# Refining a helical minibinder against a bacterial toxin

The surface this binder covered on its target, a bacterial toxin, spanned two short helical stretches and the strands and loops between them. It mixed positively charged side chains with threonines and exposed rings. None of the binders here was made or assayed, and all structures and binding effects are predictions.

Target sequence: MKFRYDEAKNANLLTTRGIGFEEIILEIKNGNLIDILEHHNQAKYPNQKIMQIRCLGKIYCVPYVKEMDGSLFLKTLYPSRKATKKYL

Starting binder, 93 residues: GSFLEKARKKLKQVQEMFEDIMDEHFDGPTDKQFKEIMKKLRKFKKKAEALKKAVLKRNRKDDDDETEKAIFIVQALLDQVTDLQDLFIDPDR

In silico complex, binder last:
Amino acid sequence: MKFRYDEAKNANLLTTRGIGFEEIILEIKNGNLIDILEHHNQAKYPNQKIMQIRCLGKIYCVPYVKEMDGSLFLKTLYPSRKATKKYL
Amino acid sequence: GSFLEKARKKLKQVQEMFEDIMDEHFDGPTDKQFKEIMKKLRKFKKKAEALKKAVLKRNRKDDDDETEKAIFIVQALLDQVTDLQDLFIDPDR
Repeated sequence: MKFRYDEAKNANLLTTRGIGFEEIILEIKNGNLIDILEHHNQAKYPNQKIMQIRCLGKIYCVPYVKEMDGSLFLKTLYPSRKATKKYL
Repeated sequence: GSFLEKARKKLKQVQEMFEDIMDEHFDGPTDKQFKEIMKKLRKFKKKAEALKKAVLKRNRKDDDDETEKAIFIVQALLDQVTDLQDLFIDPDR
């Protein structure tokens, strides 16, 4: 499974949230993908989903799109207090 | 630095809004809720752009490390507003 992301976005996330895409990718490979949610507007965003990943004591949501070559392009990440309370 | 503190405060605000909006409305907002969310984000974005303009003006006079950090943070928080607008909020109105 191939993952891709924008390197400038990754740098911004590391600085502003203290976590970037490489830590998320490692947790996916370690079996910490908890759930996948569909975008609420499937008519407009049919190819966008949100992974929920256990990382650093929290659940992080990672919106992504599946590209034509089958790779997952990771768009951003944010923690979810609701999901953290639900699963942890 | 006053600008760096202002930038960090706005960053915390957008990250809190991001979490609150996504947690509360992940099933999709009503039309009324969508309009209120979009108004809130546009108002926040306008204030953040004003801060960016002020920081860039300061940077031309005094190009120091603290001012450079403030520019980076203001740009990153504006990017997070765009992420929220693109991810959760249906642009059909």

The binder's helix 1 ran from the target's Thr16 and Arg17 to its Tyr78 through Lys82. Helix 3 faced the target's Lys9, Thr16, Pro63 and Thr76, while binder loops reached His40 and Tyr45. Each step was compared with the best design so far, and its replacements were dropped unless described as kept.

## Step 1: F18Y+D20H

F18Y+D20H made predicted binding much weaker. In helix 1, Phe18 had packed against the target's Tyr78, and Asp20 had formed a salt bridge with its Arg81. Histidine lacks the negative charge for that pairing, a possible cause, but no reliable complex emerged to inspect.

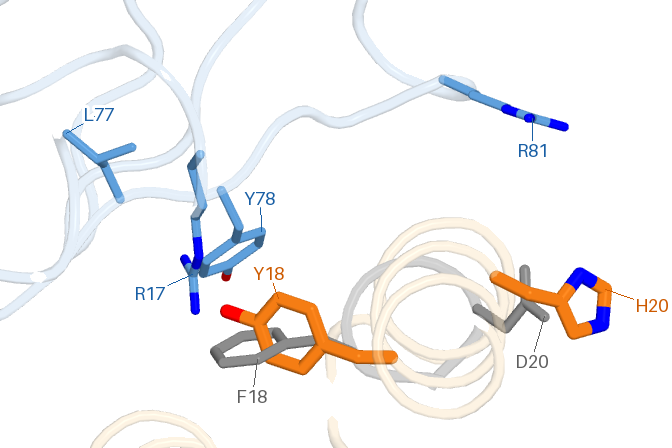
F18Y+D20H near the target's Arg17, Tyr78 and Arg81, with old side chains gray, new ones orange and target residues blue. In every panel, a dashed line is a polar contact in that particular model; the description keeps to bonds found in a majority of the models.

## Step 2: L11Y+M22Q

What L11Y+M22Q did to modelled binding was weaken it sharply. Helix 1 had rested Leu11 on the target's Thr16 and Met22 on its Tyr78. The variant's placement was uncertain, though added bulk at 11 or polarity at 22 could have spoiled this nonpolar packing.

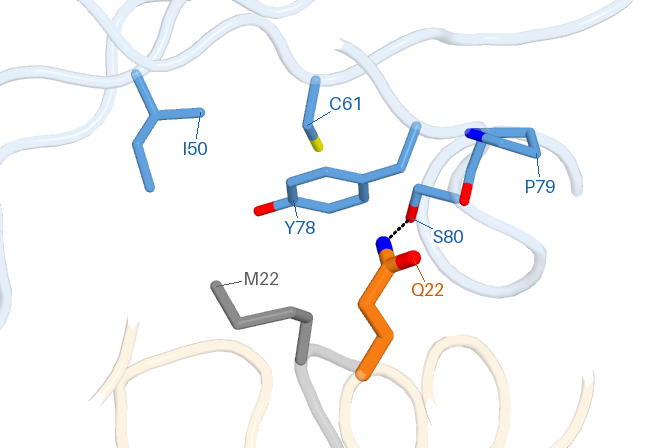
M22Q beside the target's Ile50, Tyr78 and Pro79.

## Step 3: L11K+D83Y

Grafting L11K+D83Y onto the best design so far greatly loosened its predicted grip, leaving no dependable binding position. Asp83 in helix 3 had paired with the target's Lys9 and hydrogen-bonded to its Thr76. Tyrosine cannot form that salt bridge, and lysine put a charge where Leu11 had met the target's Thr16.

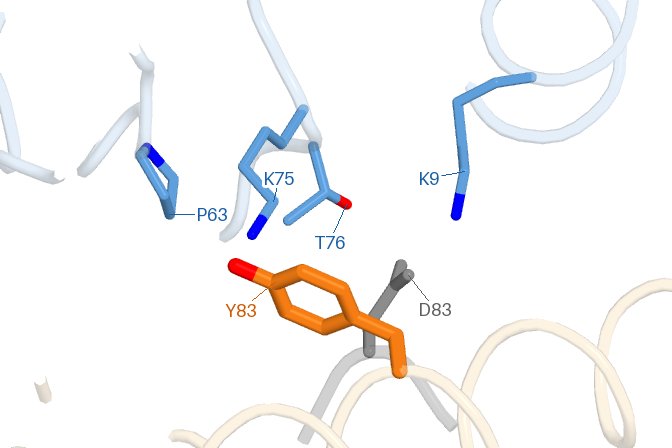
D83Y, overlaid on the earlier design's pose, near the target's Lys9 and Thr76.

## Step 4: F26Y+D90A

I'd call F26Y+D90A a predicted winner, and both loop replacements were kept. Phe26 had only grazed the target's His40, whereas Tyr26 packed against the target's Leu37 and made a backbone hydrogen bond with His40. Position 90 traded a faint contact with the target's Lys44 for faint ones with His40 and Asn41, and the binder's Pro91 left the target's Tyr45.

A better-seated loop around position 26 may explain the gain, but neither replacement was tried alone.

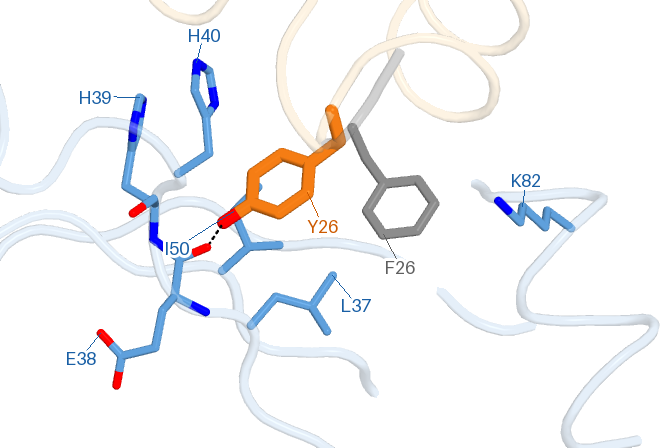
F26Y among the target's Leu37, His39 and His40.

## Step 5: Q15I+G28P

Introduced into the binder, Q15I+G28P gave a badly compromised predicted affinity and no trustworthy complex. Gln15 had hydrogen-bonded to the backbone of the target's Thr16 and lain against its Arg17. An isoleucine side chain cannot hydrogen-bond, and proline may have constrained the loop where Gly28 had brushed the target's His40.

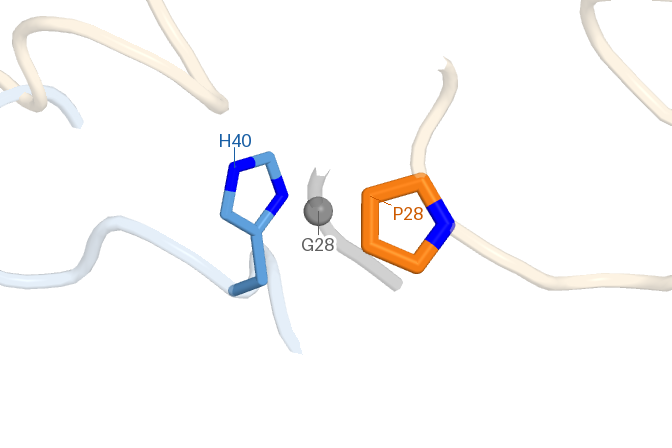
G28P, overlaid on the earlier design's pose, beside the target's His40.

## Step 6: D23H+A76Y

Computed affinity after D23H+A76Y stood far below that of the best design so far. Asp23 in helix 1 had hydrogen-bonded to the target's Ser80 and the backbone of its Arg81 and Lys82, a niche suited to a small carboxylate. Ala76 in helix 3 had skimmed the target's Asn12 and Thr16. Either new ring might have crowded its site, but the complex was too uncertain to tell.

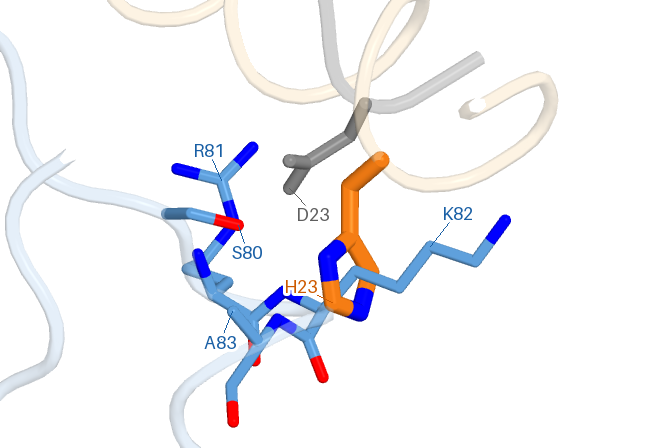
D23H, overlaid on the earlier design's pose, near the target's Ser80, Arg81 and Lys82.

## Step 7: Q15N+F18Y

Q15N+F18Y made modelled binding far weaker. The shorter Asn15 retained the hydrogen bond to the target's Thr16 backbone but no longer packed on its Arg17, while Tyr18 touched both Arg17 and Tyr78. The binder's Ala76 and Gln80 gained contacts, and its Asp79 lost a salt bridge to the target's Lys9. These mixed changes did not clearly explain so large a drop.

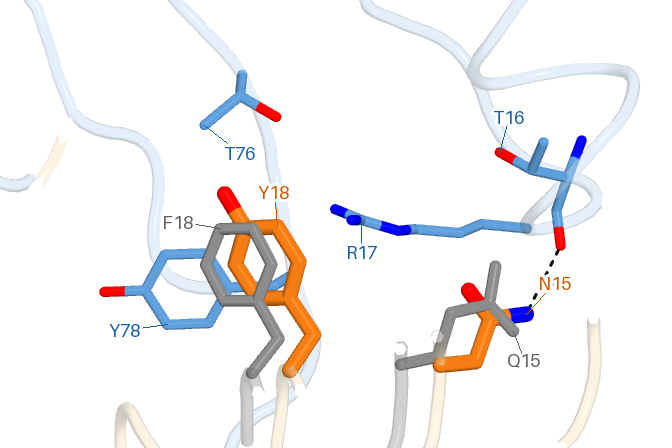
Q15N+F18Y near the target's Thr16, Arg17 and Tyr78.

## Step 8: D83E+L87S

The predicted effect of D83E+L87S was to weaken binding severely. Glu83 preserved aspartate's contacts with the target's Lys9 and Thr76. Ser87 gave up leucine's packing on the target's Pro63 and made a backbone hydrogen bond with His40. Losing that nonpolar contact may have mattered, although the binder's Asp79 also lost its salt bridge and its Glu19 stopped packing on the target's Arg81.

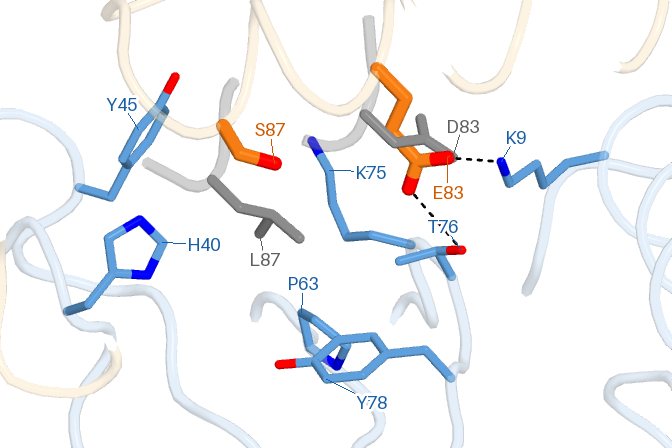
D83E+L87S near the target's Lys9, His40, Pro63 and Thr76.

## Step 9: E19W+D20W

Adding E19W+D20W drastically loosened the computed grip, and the binder found no convincing position. Both helix 1 acids had formed salt bridges with the target's Arg81, and Glu19 had also lain along its Pro79 and Ser80. Bulky, neutral tryptophans were probably a poor match for this charged patch.

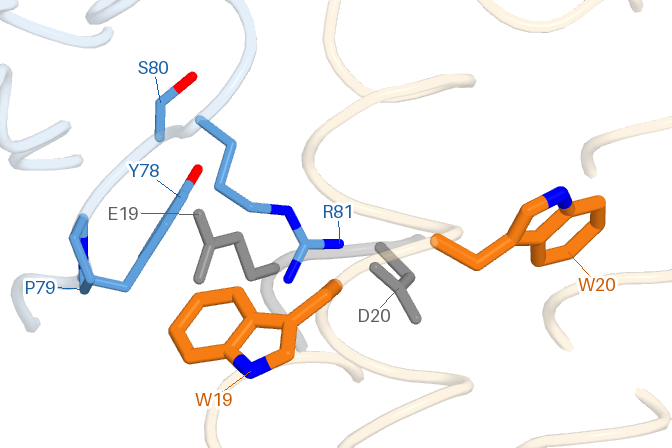
E19W+D20W beside the target's Pro79, Ser80 and Arg81.

## Step 10: Q15I+E19N

I'd call Q15I+E19N a heavy loser for predicted binding. Isoleucine again removed the amide that reached the target's Thr16 backbone, and asparagine lacked the charge Glu19 had offered its Arg81. With no credible complex, either loss remained a plausible cause.

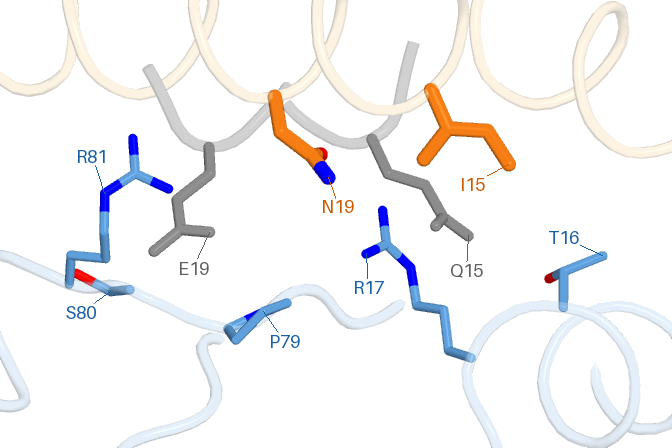
Q15I+E19N, overlaid on the earlier design's pose, near the target's Thr16, Arg17 and Arg81.

## Step 11: D86N+L87G

With D86N+L87G in helix 3, expected affinity was deeply compromised and the binder's placement doubtful. Asp86 had only brushed the target's Tyr45, but Leu87 had packed on its Pro63. Glycine leaves no side chain for that job and tends to destabilize helices, making it the likelier culprit.

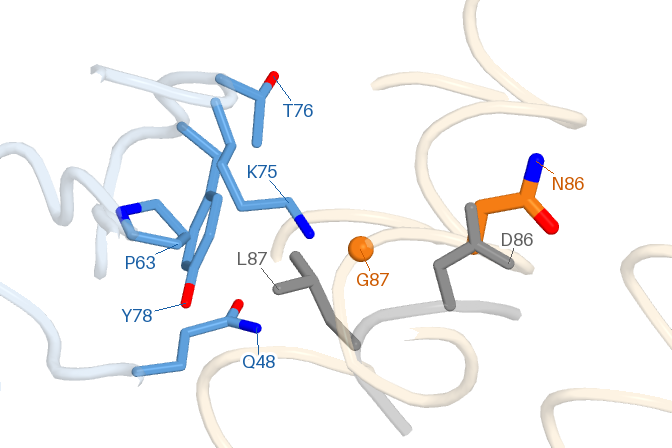
D86N+L87G near the target's Gln48, Pro63 and Tyr78.

## Step 12: P29E+D79V

Predicted affinity after P29E+D79V fell far below that of the best design so far. In the loop, Glu29 abandoned proline's contact with the target's His40. In helix 3, Val79 touched the target's Lys9 but could not pair with its charge. The binder's Glu19 and Asp23 also lost some hold on the target's Arg81. New contacts, including a salt bridge from the binder's Asp27 to the target's Lys82, apparently did not compensate.

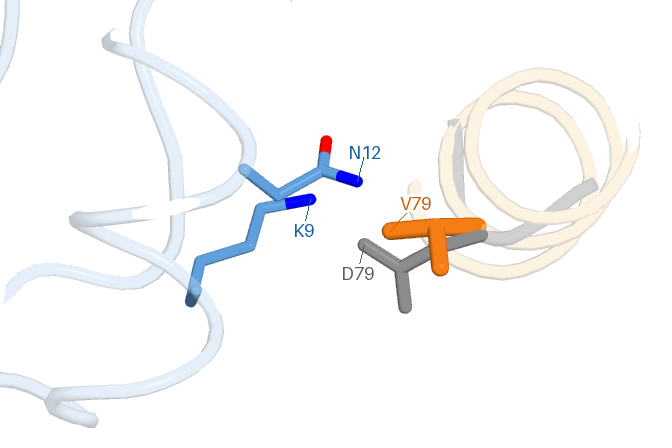
D79V beside the target's Lys9 and Asn12.

## Step 13: L11I+Q15D

L11I+Q15D made computed binding much weaker, with no well-defined complex. Both helix 1 positions had contacted the target's Thr16. Isoleucine branches closer to the backbone than leucine and may have fitted poorly, while aspartate cannot donate a hydrogen bond as glutamine's amide can.

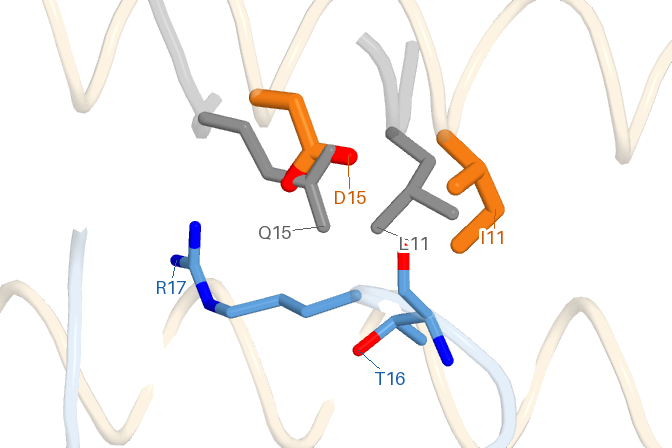
L11I+Q15D beside the target's Thr16 and Arg17.

## Step 14: E19R+D83Q

What E19R+D83Q did to predicted binding was weaken it greatly. Arginine put a positive charge where Glu19 had faced the target's Arg81, and glutamine removed the charge that paired Asp83 with its Lys9. Poorer charge matching was a reasonable explanation, though no dependable complex supported it.

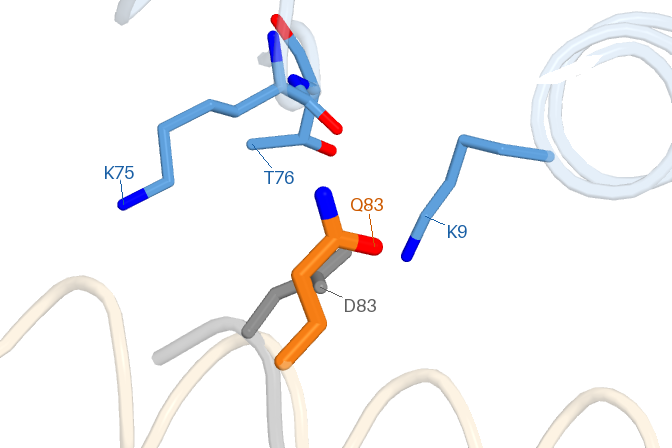
D83Q, overlaid on the earlier design's pose, near the target's Lys9, Lys75 and Thr76.

## Step 15: D79S+L84W

Grafting D79S+L84W onto helix 3 loosened the modelled grip dramatically. Ser79 exchanged the salt bridge with the target's Lys9 for a hydrogen bond to its Asn12, probably a poor trade. Trp84, like the leucine before it, made no lasting target contact. The binder's Asp83 lost its hydrogen bond to the target's Thr76, and its Glu19 stopped packing on Arg81 while gaining a salt bridge with Arg17.

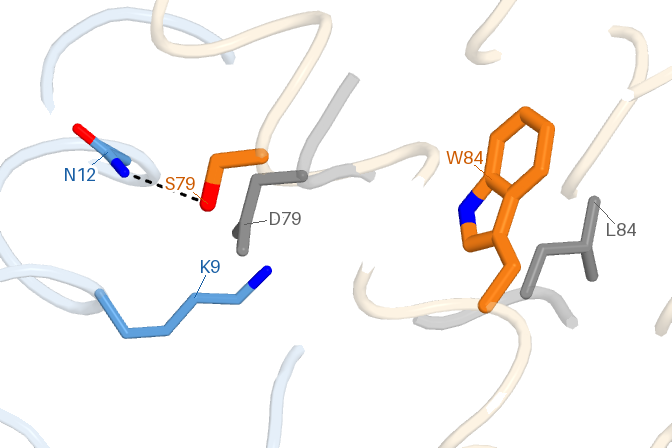
D79S+L84W with the target's Lys9 and Asn12.

## Step 16: F72K+L87A

I'd count F72K+L87A a major predicted loss, with no reliable placement on the target. Phe72 had covered the target's Asn12 and Thr15, and Leu87 its Pro63. A charged lysine and a small alanine presumably stripped nonpolar support from both ends of helix 3's contact face.

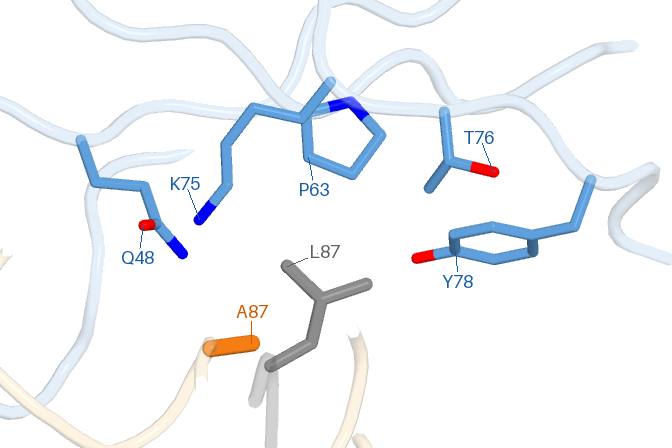
L87A, overlaid on the earlier design's pose, near the target's Pro63, Thr76 and Tyr78.

## Step 17: D20G+F72Y

Introduced together, D20G+F72Y severely compromised the computed affinity and left the complex uncertain. Glycine removed Asp20's partnership with the target's Arg81 and may have loosened helix 1. Tyrosine only added a hydroxyl to the ring facing the target's Asn12 and Thr15, but its share of the loss was unknown.

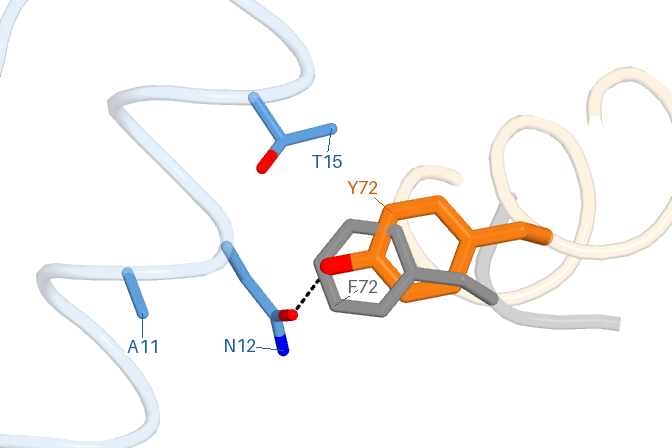
F72Y beside the target's Ala11, Asn12 and Thr15.

## Step 18: H25Y+Q80E

Predicted affinity after H25Y+Q80E stood above that of the best design so far, and both replacements were kept. In helix 3, Gln80 had hydrogen-bonded to the target's Thr16, whereas Glu80 formed a salt bridge with its Arg17. In helix 1, Tyr25 grazed the target's His40, where histidine had made no stable contact.

The binder's Asp83 lost its hydrogen bond to the target's Thr76. The new charge pair was the more obvious source of the gain, though it was never isolated.

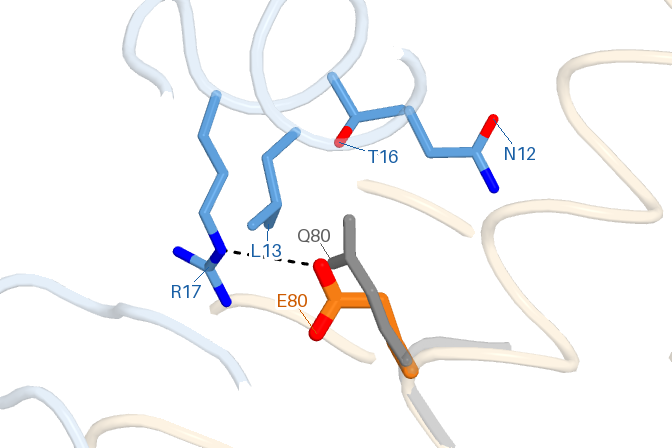
Q80E near the target's Leu13, Thr16 and Arg17.

## Step 19: D23E+F72K

D23E+F72K made expected binding far weaker. The longer Glu23 held on to the target's Ser80 and Arg81 but missed the hydrogen bond to its Lys82 backbone. Lys72 lost the ring's packing on the target's Asn12 and Thr15. The binder's Asp79 switched from the target's Lys9 to Asn12, and its Ile89 and Ala90 lost backbone hydrogen bonds to the target's His40 and Asn41, suggesting a wider disturbance.

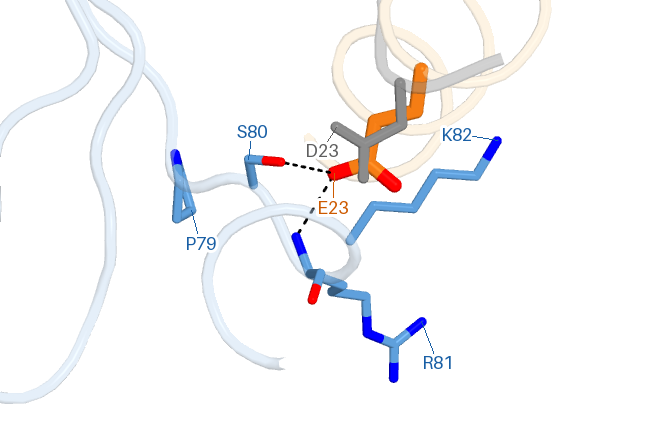
D23E beside the target's Ser80, Arg81 and Lys82.

## What this target wants from a binder

The best design overall carried H25Y+F26Y+Q80E+D90A. It was predicted to bind better than the starting design, with a confidently modelled interface.

Final sequence: GSFLEKARKKLKQVQEMFEDIMDEYYDGPTDKQFKEIMKKLRKFKKKAEALKKAVLKRNRKDDDDETEKAIFIVQALLDEVTDLQDLFIAPDR

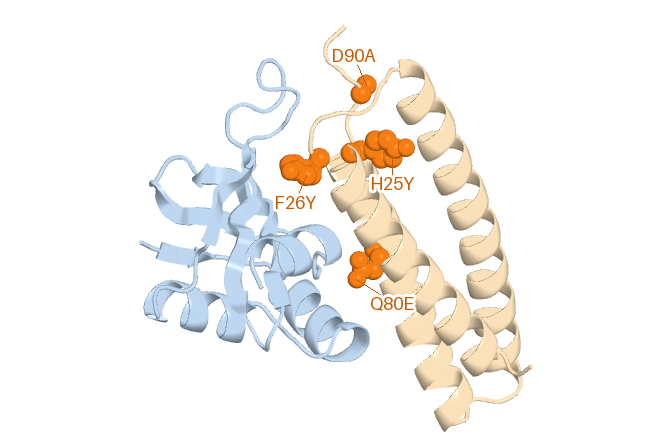
The final complex, with the target pale blue, the binder pale orange and side chains that differ from the start as orange spheres.

The predictions favored acids facing the target's positive charges. The binder's Glu19 and Asp20 met Arg81, its Glu19 and Glu80 met Arg17, and its Asp79 and Asp83 met Lys9. They also favored precise hydrogen bonding, with the binder's Gln15 reaching the target's Thr16 backbone and its Asp23 fitting against Ser80, Arg81 and Lys82.

Around these, the models favored nonpolar and aromatic packing: the binder's Leu11 on the target's Thr16, Phe18 and Met22 on Tyr78, Phe72 on Asn12 and Thr15, and Leu87 on Pro63. In the binder's loops, Tyr26 met the target's Leu37, Pro29 met His40, and Ile89 lay against His39, Asn41 and Tyr45.

The predictions argued against neutralizing or reversing the interface acids, shrinking the binder's Leu87, or putting charge in place of its Leu11 or Phe72. Even conservative swaps at established contacts often appeared in much poorer designs, while the gains came mostly from changing lightly engaged positions and from adding an acid opposite an arginine. Because replacements always came in pairs, each single-position preference remains an inference.